# Nanobody substitutions against a bacterial CheW-like domain

The target is a bacterial CheW-like domain-containing protein, and the sequence here may be just one domain of it. Domains of this family are known as adaptors in chemotaxis signalling.

Target sequence: MNRSAQLLVFTLDEQRYALSLDLVERVVRAVAVTPLPDAPEIVLGIINVQGRIVPVINMRNCFRLQDKKLRPSDQFIILATARRTFALAVDAVLGVVKCPSGGVVSTGDILPRMERVEGVMILADGMILISDIEKILSLGDETALNDRLKEFGDLNAEVGDELPEQVNEQ

The binder is a 117-residue nanobody (VHH). Residues are numbered sequentially along each chain, not by an antibody scheme.

Starting nanobody: QVQLQESGGGLVQPGGSLRLSCAASGFTFSDYAMRWYRQAPGEEREFVAFILNFGGITNYADSVKGRFTISRDNGKNTLYLQMNSLKPEDTAVYFCVALVDNGVPSWGQGTQVTVSS

A model of the two together, with the target as the first chain:
Amino acid sequence: MNRSAQLLVFTLDEQRYALSLDLVERVVRAVAVTPLPDAPEIVLGIINVQGRIVPVINMRNCFRLQDKKLRPSDQFIILATARRTFALAVDAVLGVVKCPSGGVVSTGDILPRMERVEGVMILADGMILISDIEKILSLGDETALNDRLKEFGDLNAEVGDELPEQVNEQ
Amino acid sequence: QVQLQESGGGLVQPGGSLRLSCAASGFTFSDYAMRWYRQAPGEEREFVAFILNFGGITNYADSVKGRFTISRDNGKNTLYLQMNSLKPEDTAVYFCVALVDNGVPSWGQGTQVTVSS
């Protein structure tokens, strides 16, 4: 598919962030997250999305923001990347913006320590931090997460039951 | 098994209108973002329109903005594309698309739209 220049805009507190619209599978209201023992700190836990076990990423932890409890008004952005499907826990999804040519400053120029930020869009009313979805989970985090998910699956198979489906939009 | 079936294409004169439909099955349609793409002869598939499953959020390619409207009826598991003020440049096979299985796009078979005098 040809890449669109479109970004889905979301918030954490009052700061705007964005990610590629091309990766968006869907957005749902937050549901209770099942803890995954010994998972990477950035992982809140897991949810059952129509028979798939999907890890939920704590975007506050990802951007080193102050932790807040997940609220029913929060939203999960479910993303489909080449490596896996995962959900981002965010405060709200606002809409879509077009990424203007030449209007994005790469993090290497301004924010060399923000490895999870791909760039910054500077607007008259503030800025939008463009998330680097491929770097949200480090390779070490991916490995640890895969191990924990396998252990969860093995335990559930021994009990003969599955995590109840949690994402049933009707 | 994800299945997407487009319909509503045909031959229309410039300035005319068509409404495309995409019947969806094999997944919970109401939970997924949906997209329209099109492919003209000899060209790559290009993005046309996007609709999120949540919040009424839509988006359009610049070439169709103001003329095309994407919509969905979750009770009928159907995606729509209302195409107004059609131009010869809109001639293409139109596909609906969903990302359902781990980032692998599920494509419909496509429906031909031909805009000609």

The site centres on target residues L21 to R29, which run from a short helix into a strand and mix hydrophobic side chains with the charges of D22, E25 and R26. Target Q6, Q50, Q75, T85 and the strand from V93 to K98 surround this stretch.

Every structure and outcome here comes from prediction, and none from a binding experiment. Each round makes substitutions in the parent, the best design up to that point, and is compared with it.

## Round 1: P105R

P105R, in CDR3, is predicted to boost binding. The proline rests against target M1, whereas the arginine hydrogen-bonds to the backbone of target D22. Elsewhere, binder L99 gains contact with target A80, and binder Y37 leaves M1.

Proline has no hydrogen-bond donor, while arginine carries donors on a long, positively charged side chain. That plausibly suits the acidic neighbourhood of D22. P105R is carried forward.

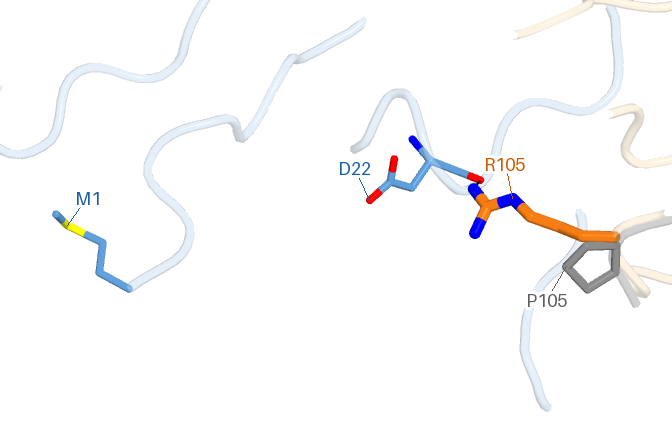
P105R beside target M1 and D22, with the old side chain in gray, the new one in orange and target residues in blue. In every panel, a dashed line is a polar contact in that particular model; the description keeps to bonds found in a majority of the models.

## Round 2: S30R and L52A

Together, S30R in CDR1 and L52A in CDR2 are predicted to be strongly deleterious. The complex can no longer be modelled reliably, so there are no new contacts to read. In the parent, S30 has no stable partner and L52 lies against target V27. Trimming leucine to alanine could leave a hydrophobic gap, but the bulky new arginine may also be responsible. Neither is kept.

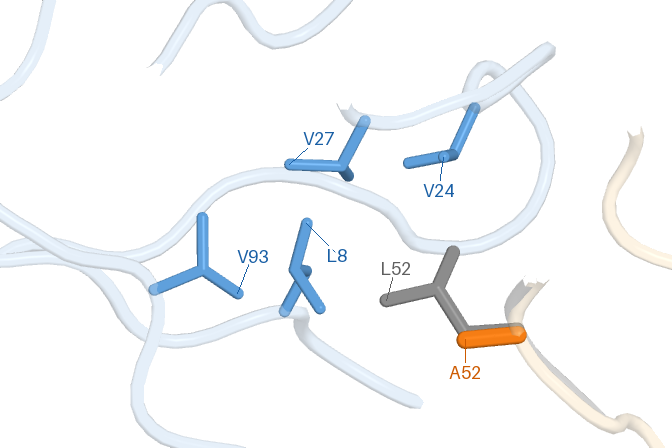
L52A with target L8, V24, V27 and V93.

## Round 3: Y32W and I57M

The design with Y32W in CDR1 and I57M in CDR2 is predicted to bind more weakly. Tryptophan still covers target E25 and R26 but lacks the tyrosine's hydrogen bonds to R26 and Q50. Methionine extends the isoleucine's contact with target G95 to V93 and L94. Binder T28 loses its hydrogen bond to target Q50, and binder L99 leaves A80.

The lost polar contacts may outweigh the added surface, though the pair cannot be separated. The parent stands.

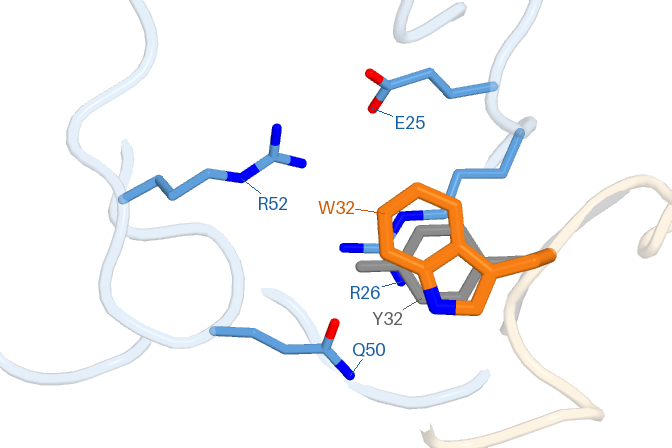
Y32W with target E25, R26, Q50 and R52.

## Round 4: F50I and F54L

Combining F50I and F54L, both in CDR2, is expected to hurt badly. I50 still meets target L21 and L54 still meets V27, but position 54 no longer reaches Q75, and binder L52 comes away from V27. Binder S30 gains a hydrogen bond to target E169, while binder D31 moves against that same glutamate, bringing like charges together.

Smaller aliphatic side chains probably fill this surface less well than the rings, and the repulsion may add to the cost. Both phenylalanines stay.

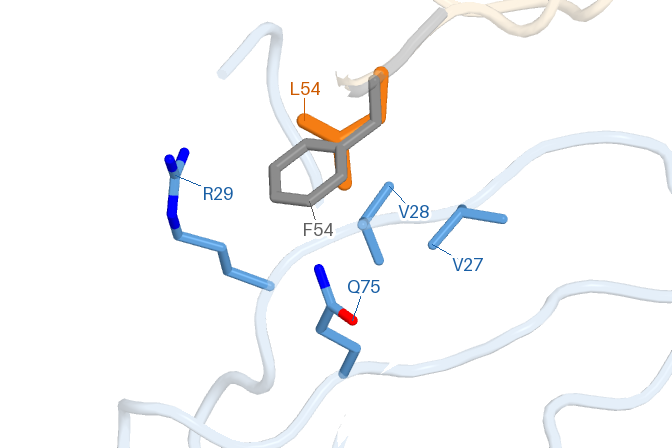
F54L with target V27, V28, R29 and Q75.

## Round 5: A33Y and N102Q

A33Y in CDR1, paired with N102Q in CDR3, is predicted to diminish binding sharply. No trustworthy arrangement of the two proteins emerges. In the parent, A33 forms a backbone-to-backbone hydrogen bond with target E25, and N102 hydrogen-bonds to target T85. Main chains must come close to pair, so a tyrosine may not fit, although the longer amide at 102 could contribute. The pair is dropped.

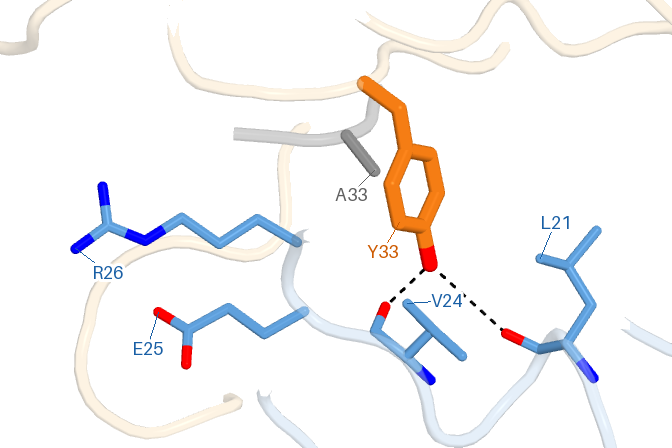
A33Y with target L21, V24, E25 and R26.

## Round 6: N59I

On its own, N59I in CDR2 is predicted to be deleterious. The asparagine hydrogen-bonds to target Q6 and touches L21 and V96. Isoleucine stays against Q6 and V96 and adds V97 and K98, but gives up the hydrogen bond and L21. Binder F47 also gains contact with target Q6, and binder I57 with V96.

The extra packing apparently does not make up for a small amide matched to a polar partner. N59 is retained.

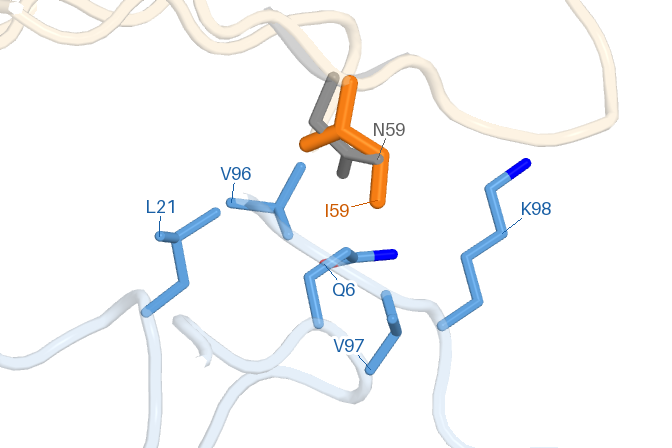
N59I with target Q6, L21, V96, V97 and K98.

## Round 7: L52I and G103S

With L52I in CDR2 and G103S in CDR3, the nanobody is predicted to bind more weakly. Isoleucine keeps the contact with target V27. The glycine only grazes target A80 and T85, whereas serine hydrogen-bonds to the backbone of T81 and lies against A82.

These contacts do not explain the decline. Branching at the beta carbon of residue 52 or lost loop flexibility at 103 might, but neither is tested alone. The parent is unchanged.

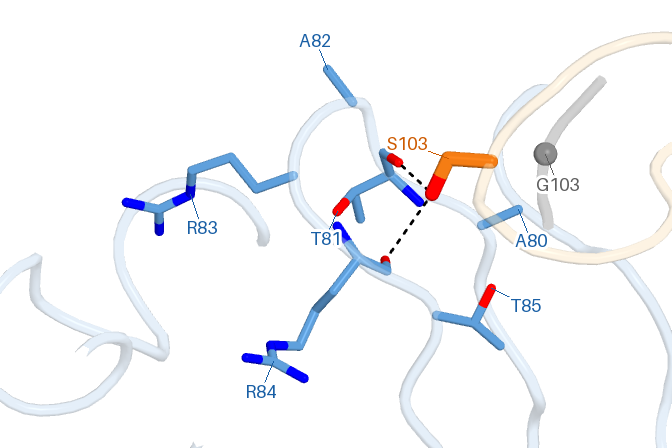
G103S with the target segment from A80 to T85.

## Round 8: R35T

R35T, in CDR1, is predicted to diminish binding greatly. The arginine hydrogen-bonds to the backbone of target L21 and V24, and with threonine the nanobody has no dependable placement on the target. Backbone carbonyls near the end of a helix are good acceptors for a guanidinium group, and threonine is probably too short to reach them. R35 stays.

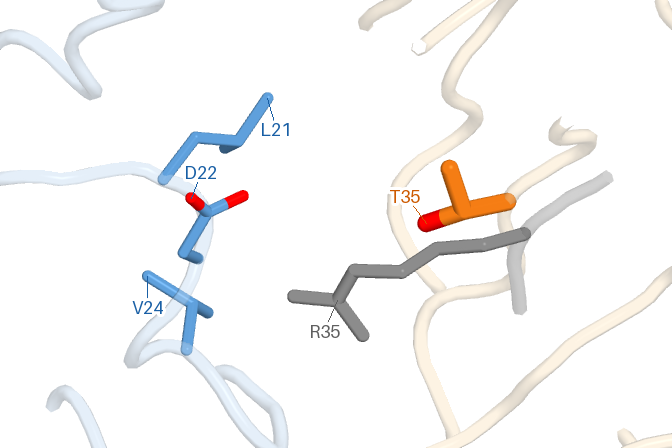
R35T with target L21, D22 and V24.

## Round 9: F50W

The single substitution F50W is expected to hurt severely. Phenylalanine sits against target L21, but the tryptophan variant yields no credible complex. The wider indole may not fit a space shaped around a phenyl ring. Since the smaller isoleucine was also part of a poorer design, shape may matter more than hydrophobicity alone. F50 is kept.

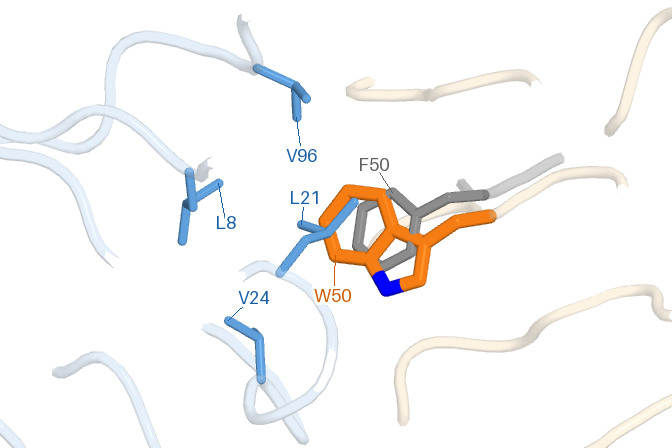
F50W with target L8, L21, V24 and V96.

## Round 10: V100I and D101G

The adjacent CDR3 substitutions V100I and D101G are together predicted to be beneficial. The backbone of V100 hydrogen-bonds to target R52, while I100 loses that bond and only brushes E25. D101 has no lasting contact, but G101 forms a backbone hydrogen bond with target E25.

Glycine removes a negative charge near a glutamate and allows more backbone conformations, either of which could help the loop approach. The isoleucine's share is unknown, and both enter the parent.

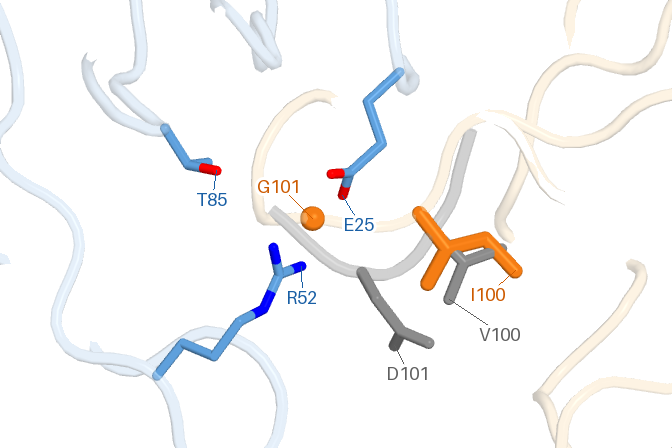
D101G and V100I with target E25, R52 and T85.

## Round 11: F50Y and R105H

A large drop in binding is predicted for F50Y with R105H. The binding mode becomes too uncertain to interpret. The substitutions add a hydroxyl to the ring that meets target L21 and replace the arginine bonded to the D22 backbone with a shorter, mostly uncharged side chain. Either could be costly, and neither is adopted.

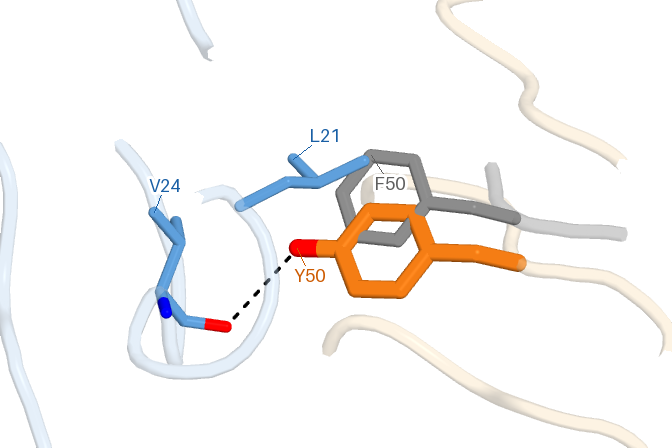
F50Y with target L21 and V24.

## Round 12: D31E

D31E, in CDR1, is predicted to be neutral. Glutamate preserves the aspartate's packing and salt bridge with target R26 and its hydrogen bond to Q50. It adds a backbone hydrogen bond to R26, while binder T28 loses contact with target E169. The position seems to accommodate either length of acid, and the parent keeps D31.

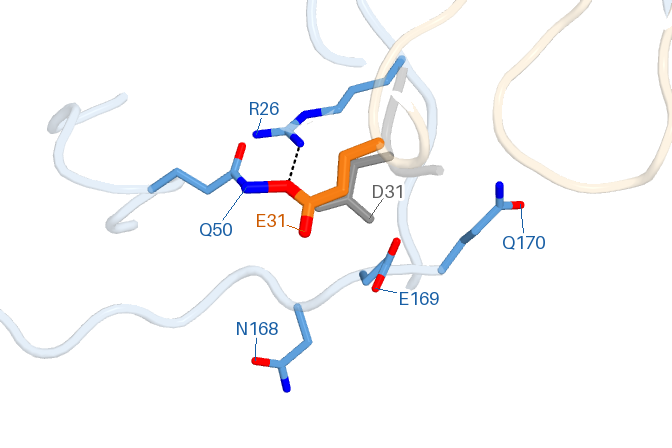
D31E with target R26, Q50, N168, E169 and Q170.

## Round 13: F50Y

F50Y alone is predicted to be strongly deleterious. The phenylalanine's contact with target L21 again gives way to an unresolved complex. This substitution is therefore enough to account for round 11, leaving the effect of R105H unknown. A hydroxyl may be crowded or left without a partner here, consistent with a snug, nonpolar site. F50 remains.

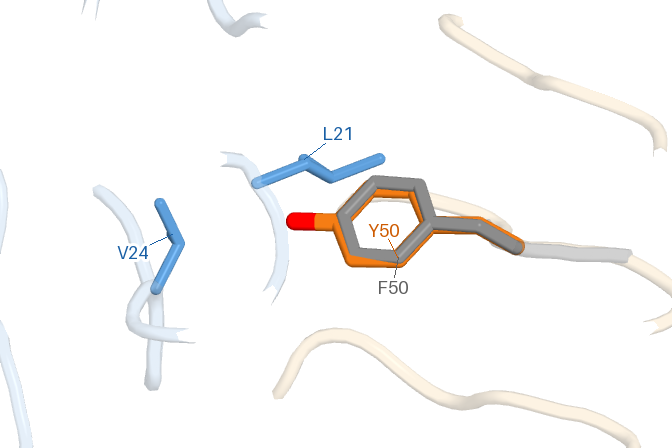
F50Y, as a single substitution, beside target L21 and V24.

## Round 14: T28N

T28N, in CDR1, is expected to make little difference. Threonine touches target E169, near the chain's end, whereas asparagine makes only a glancing contact with target Q50. These peripheral contacts appear to contribute little. The substitution is not carried forward.

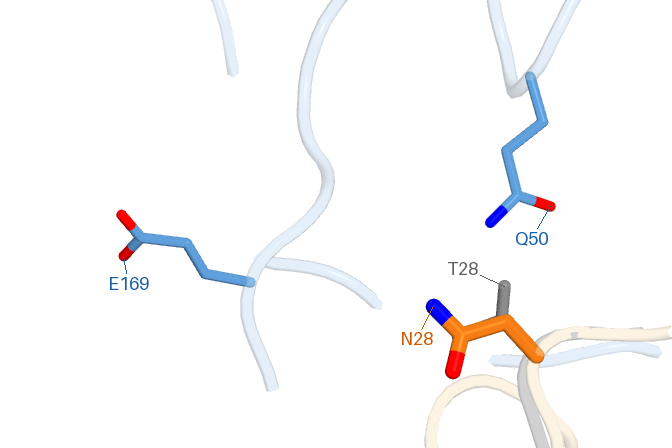
T28N with target Q50 and E169.

## Round 15: F29I

F29I, in CDR1, is predicted to boost binding substantially. Neither side chain makes a stable contact with the target. Binder T28 loses its contact with target E169, and binder D31 loses its packing and salt bridge with R26, so the contacts do not explain the gain.

This residue usually points into the nanobody and supports CDR1, and isoleucine may let the loop settle in a more suitable shape. The D31 salt bridge, in any case, appears dispensable. F29I joins the parent.

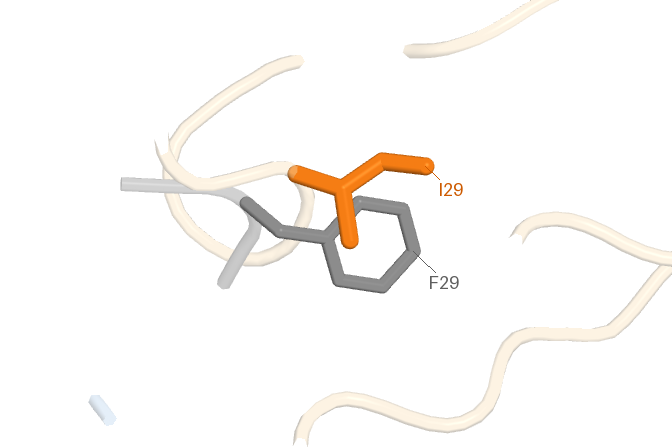
F29I, with no target residue near enough to be drawn.

## Round 16: N53M

N53M, in CDR2, is expected to hurt. The asparagine lies against target R26 and hydrogen-bonds to the backbone of V27, while methionine barely reaches target Q170. Binder Y32 also loses its hydrogen bond to R26 and binder F54 leaves R29, although binder D31 gains a backbone hydrogen bond to R26.

Methionine cannot replace an amide on the exposed strand edge, and losing that link probably loosens its neighbours. N53 is retained.

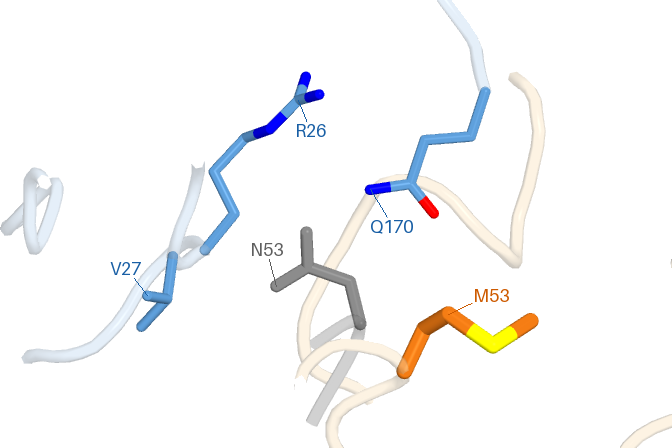
N53M with target R26, V27 and Q170.

## Round 17: A33N and N59R

The variant carrying A33N and N59R is predicted to bind far more weakly. It has no convincing docked structure. In the parent, A33 pairs with the backbone of target E25, and N59 hydrogen-bonds to Q6 and touches V96. Asparagine may crowd the backbone pairing, and arginine may be too long for Q6 or be repelled by target K98. The blame cannot be divided, and the parent stands.

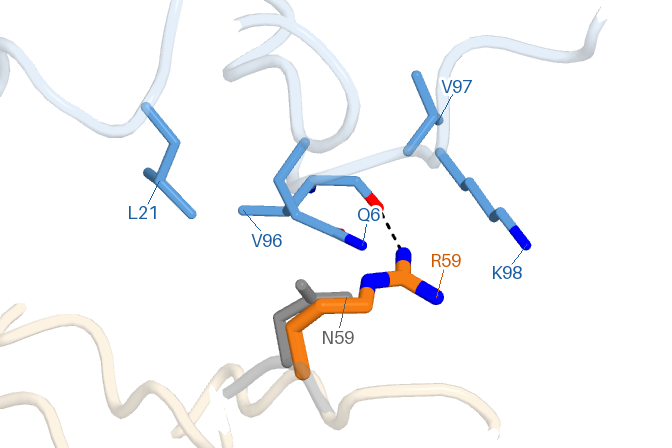
N59R with target Q6, L21, V96, V97 and K98.

## The resulting design

The best design is the one from round 15, carrying F29I, V100I, D101G and P105R. It is predicted to bind much more tightly than the starting nanobody, and its interface is modelled with confidence. In it, binder R105 also forms a salt bridge with target D22.

Final nanobody: QVQLQESGGGLVQPGGSLRLSCAASGFTISDYAMRWYRQAPGEEREFVAFILNFGGITNYADSVKGRFTISRDNGKNTLYLQMNSLKPEDTAVYFCVALIGNGVRSWGQGTQVTVSS

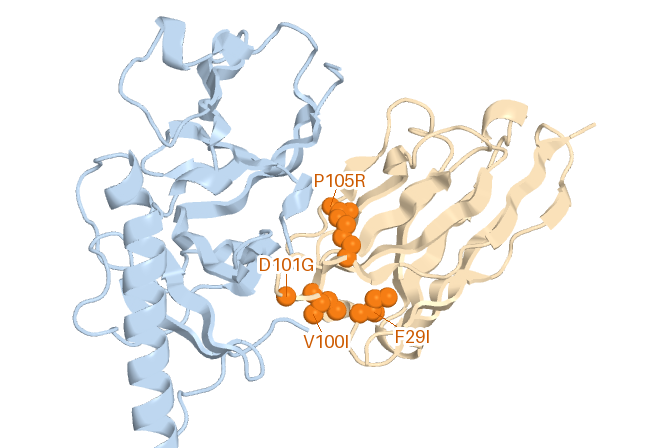
The whole final complex, with the target in pale blue, the binder in pale orange and the side chains that differ from the start as orange spheres.

## What this target wants

The predictions favor a binder that satisfies the exposed backbone from target L21 to V27. Binder R35 supplies a long donor for L21 and V24, R105 a positive charge for D22, and N53 a short amide for V27. A33 and G101 bond to E25 through their backbones and probably need to stay small, though both were changed only in pairs.

Hydrophobic fit supports this network. The clearest preference is phenylalanine at binder position 50, against target L21, where tyrosine and tryptophan are each strongly disfavored. Paired substitutions give weaker support for keeping L52 and F54 over target V27, and Y32 over E25 and R26. Binder N59 is favored beside target Q6, and D62 offers a salt bridge to K98 that was never varied.

Away from the core, binder positions 28 and 31 tolerate the conservative changes tried, and isoleucine is strongly favored over phenylalanine at 29 despite making no stable target contact. The predictions argue against shortening R35, enlarging F50, or trading the amides at 53 and 59 for hydrophobic side chains, even when the trade adds contact surface.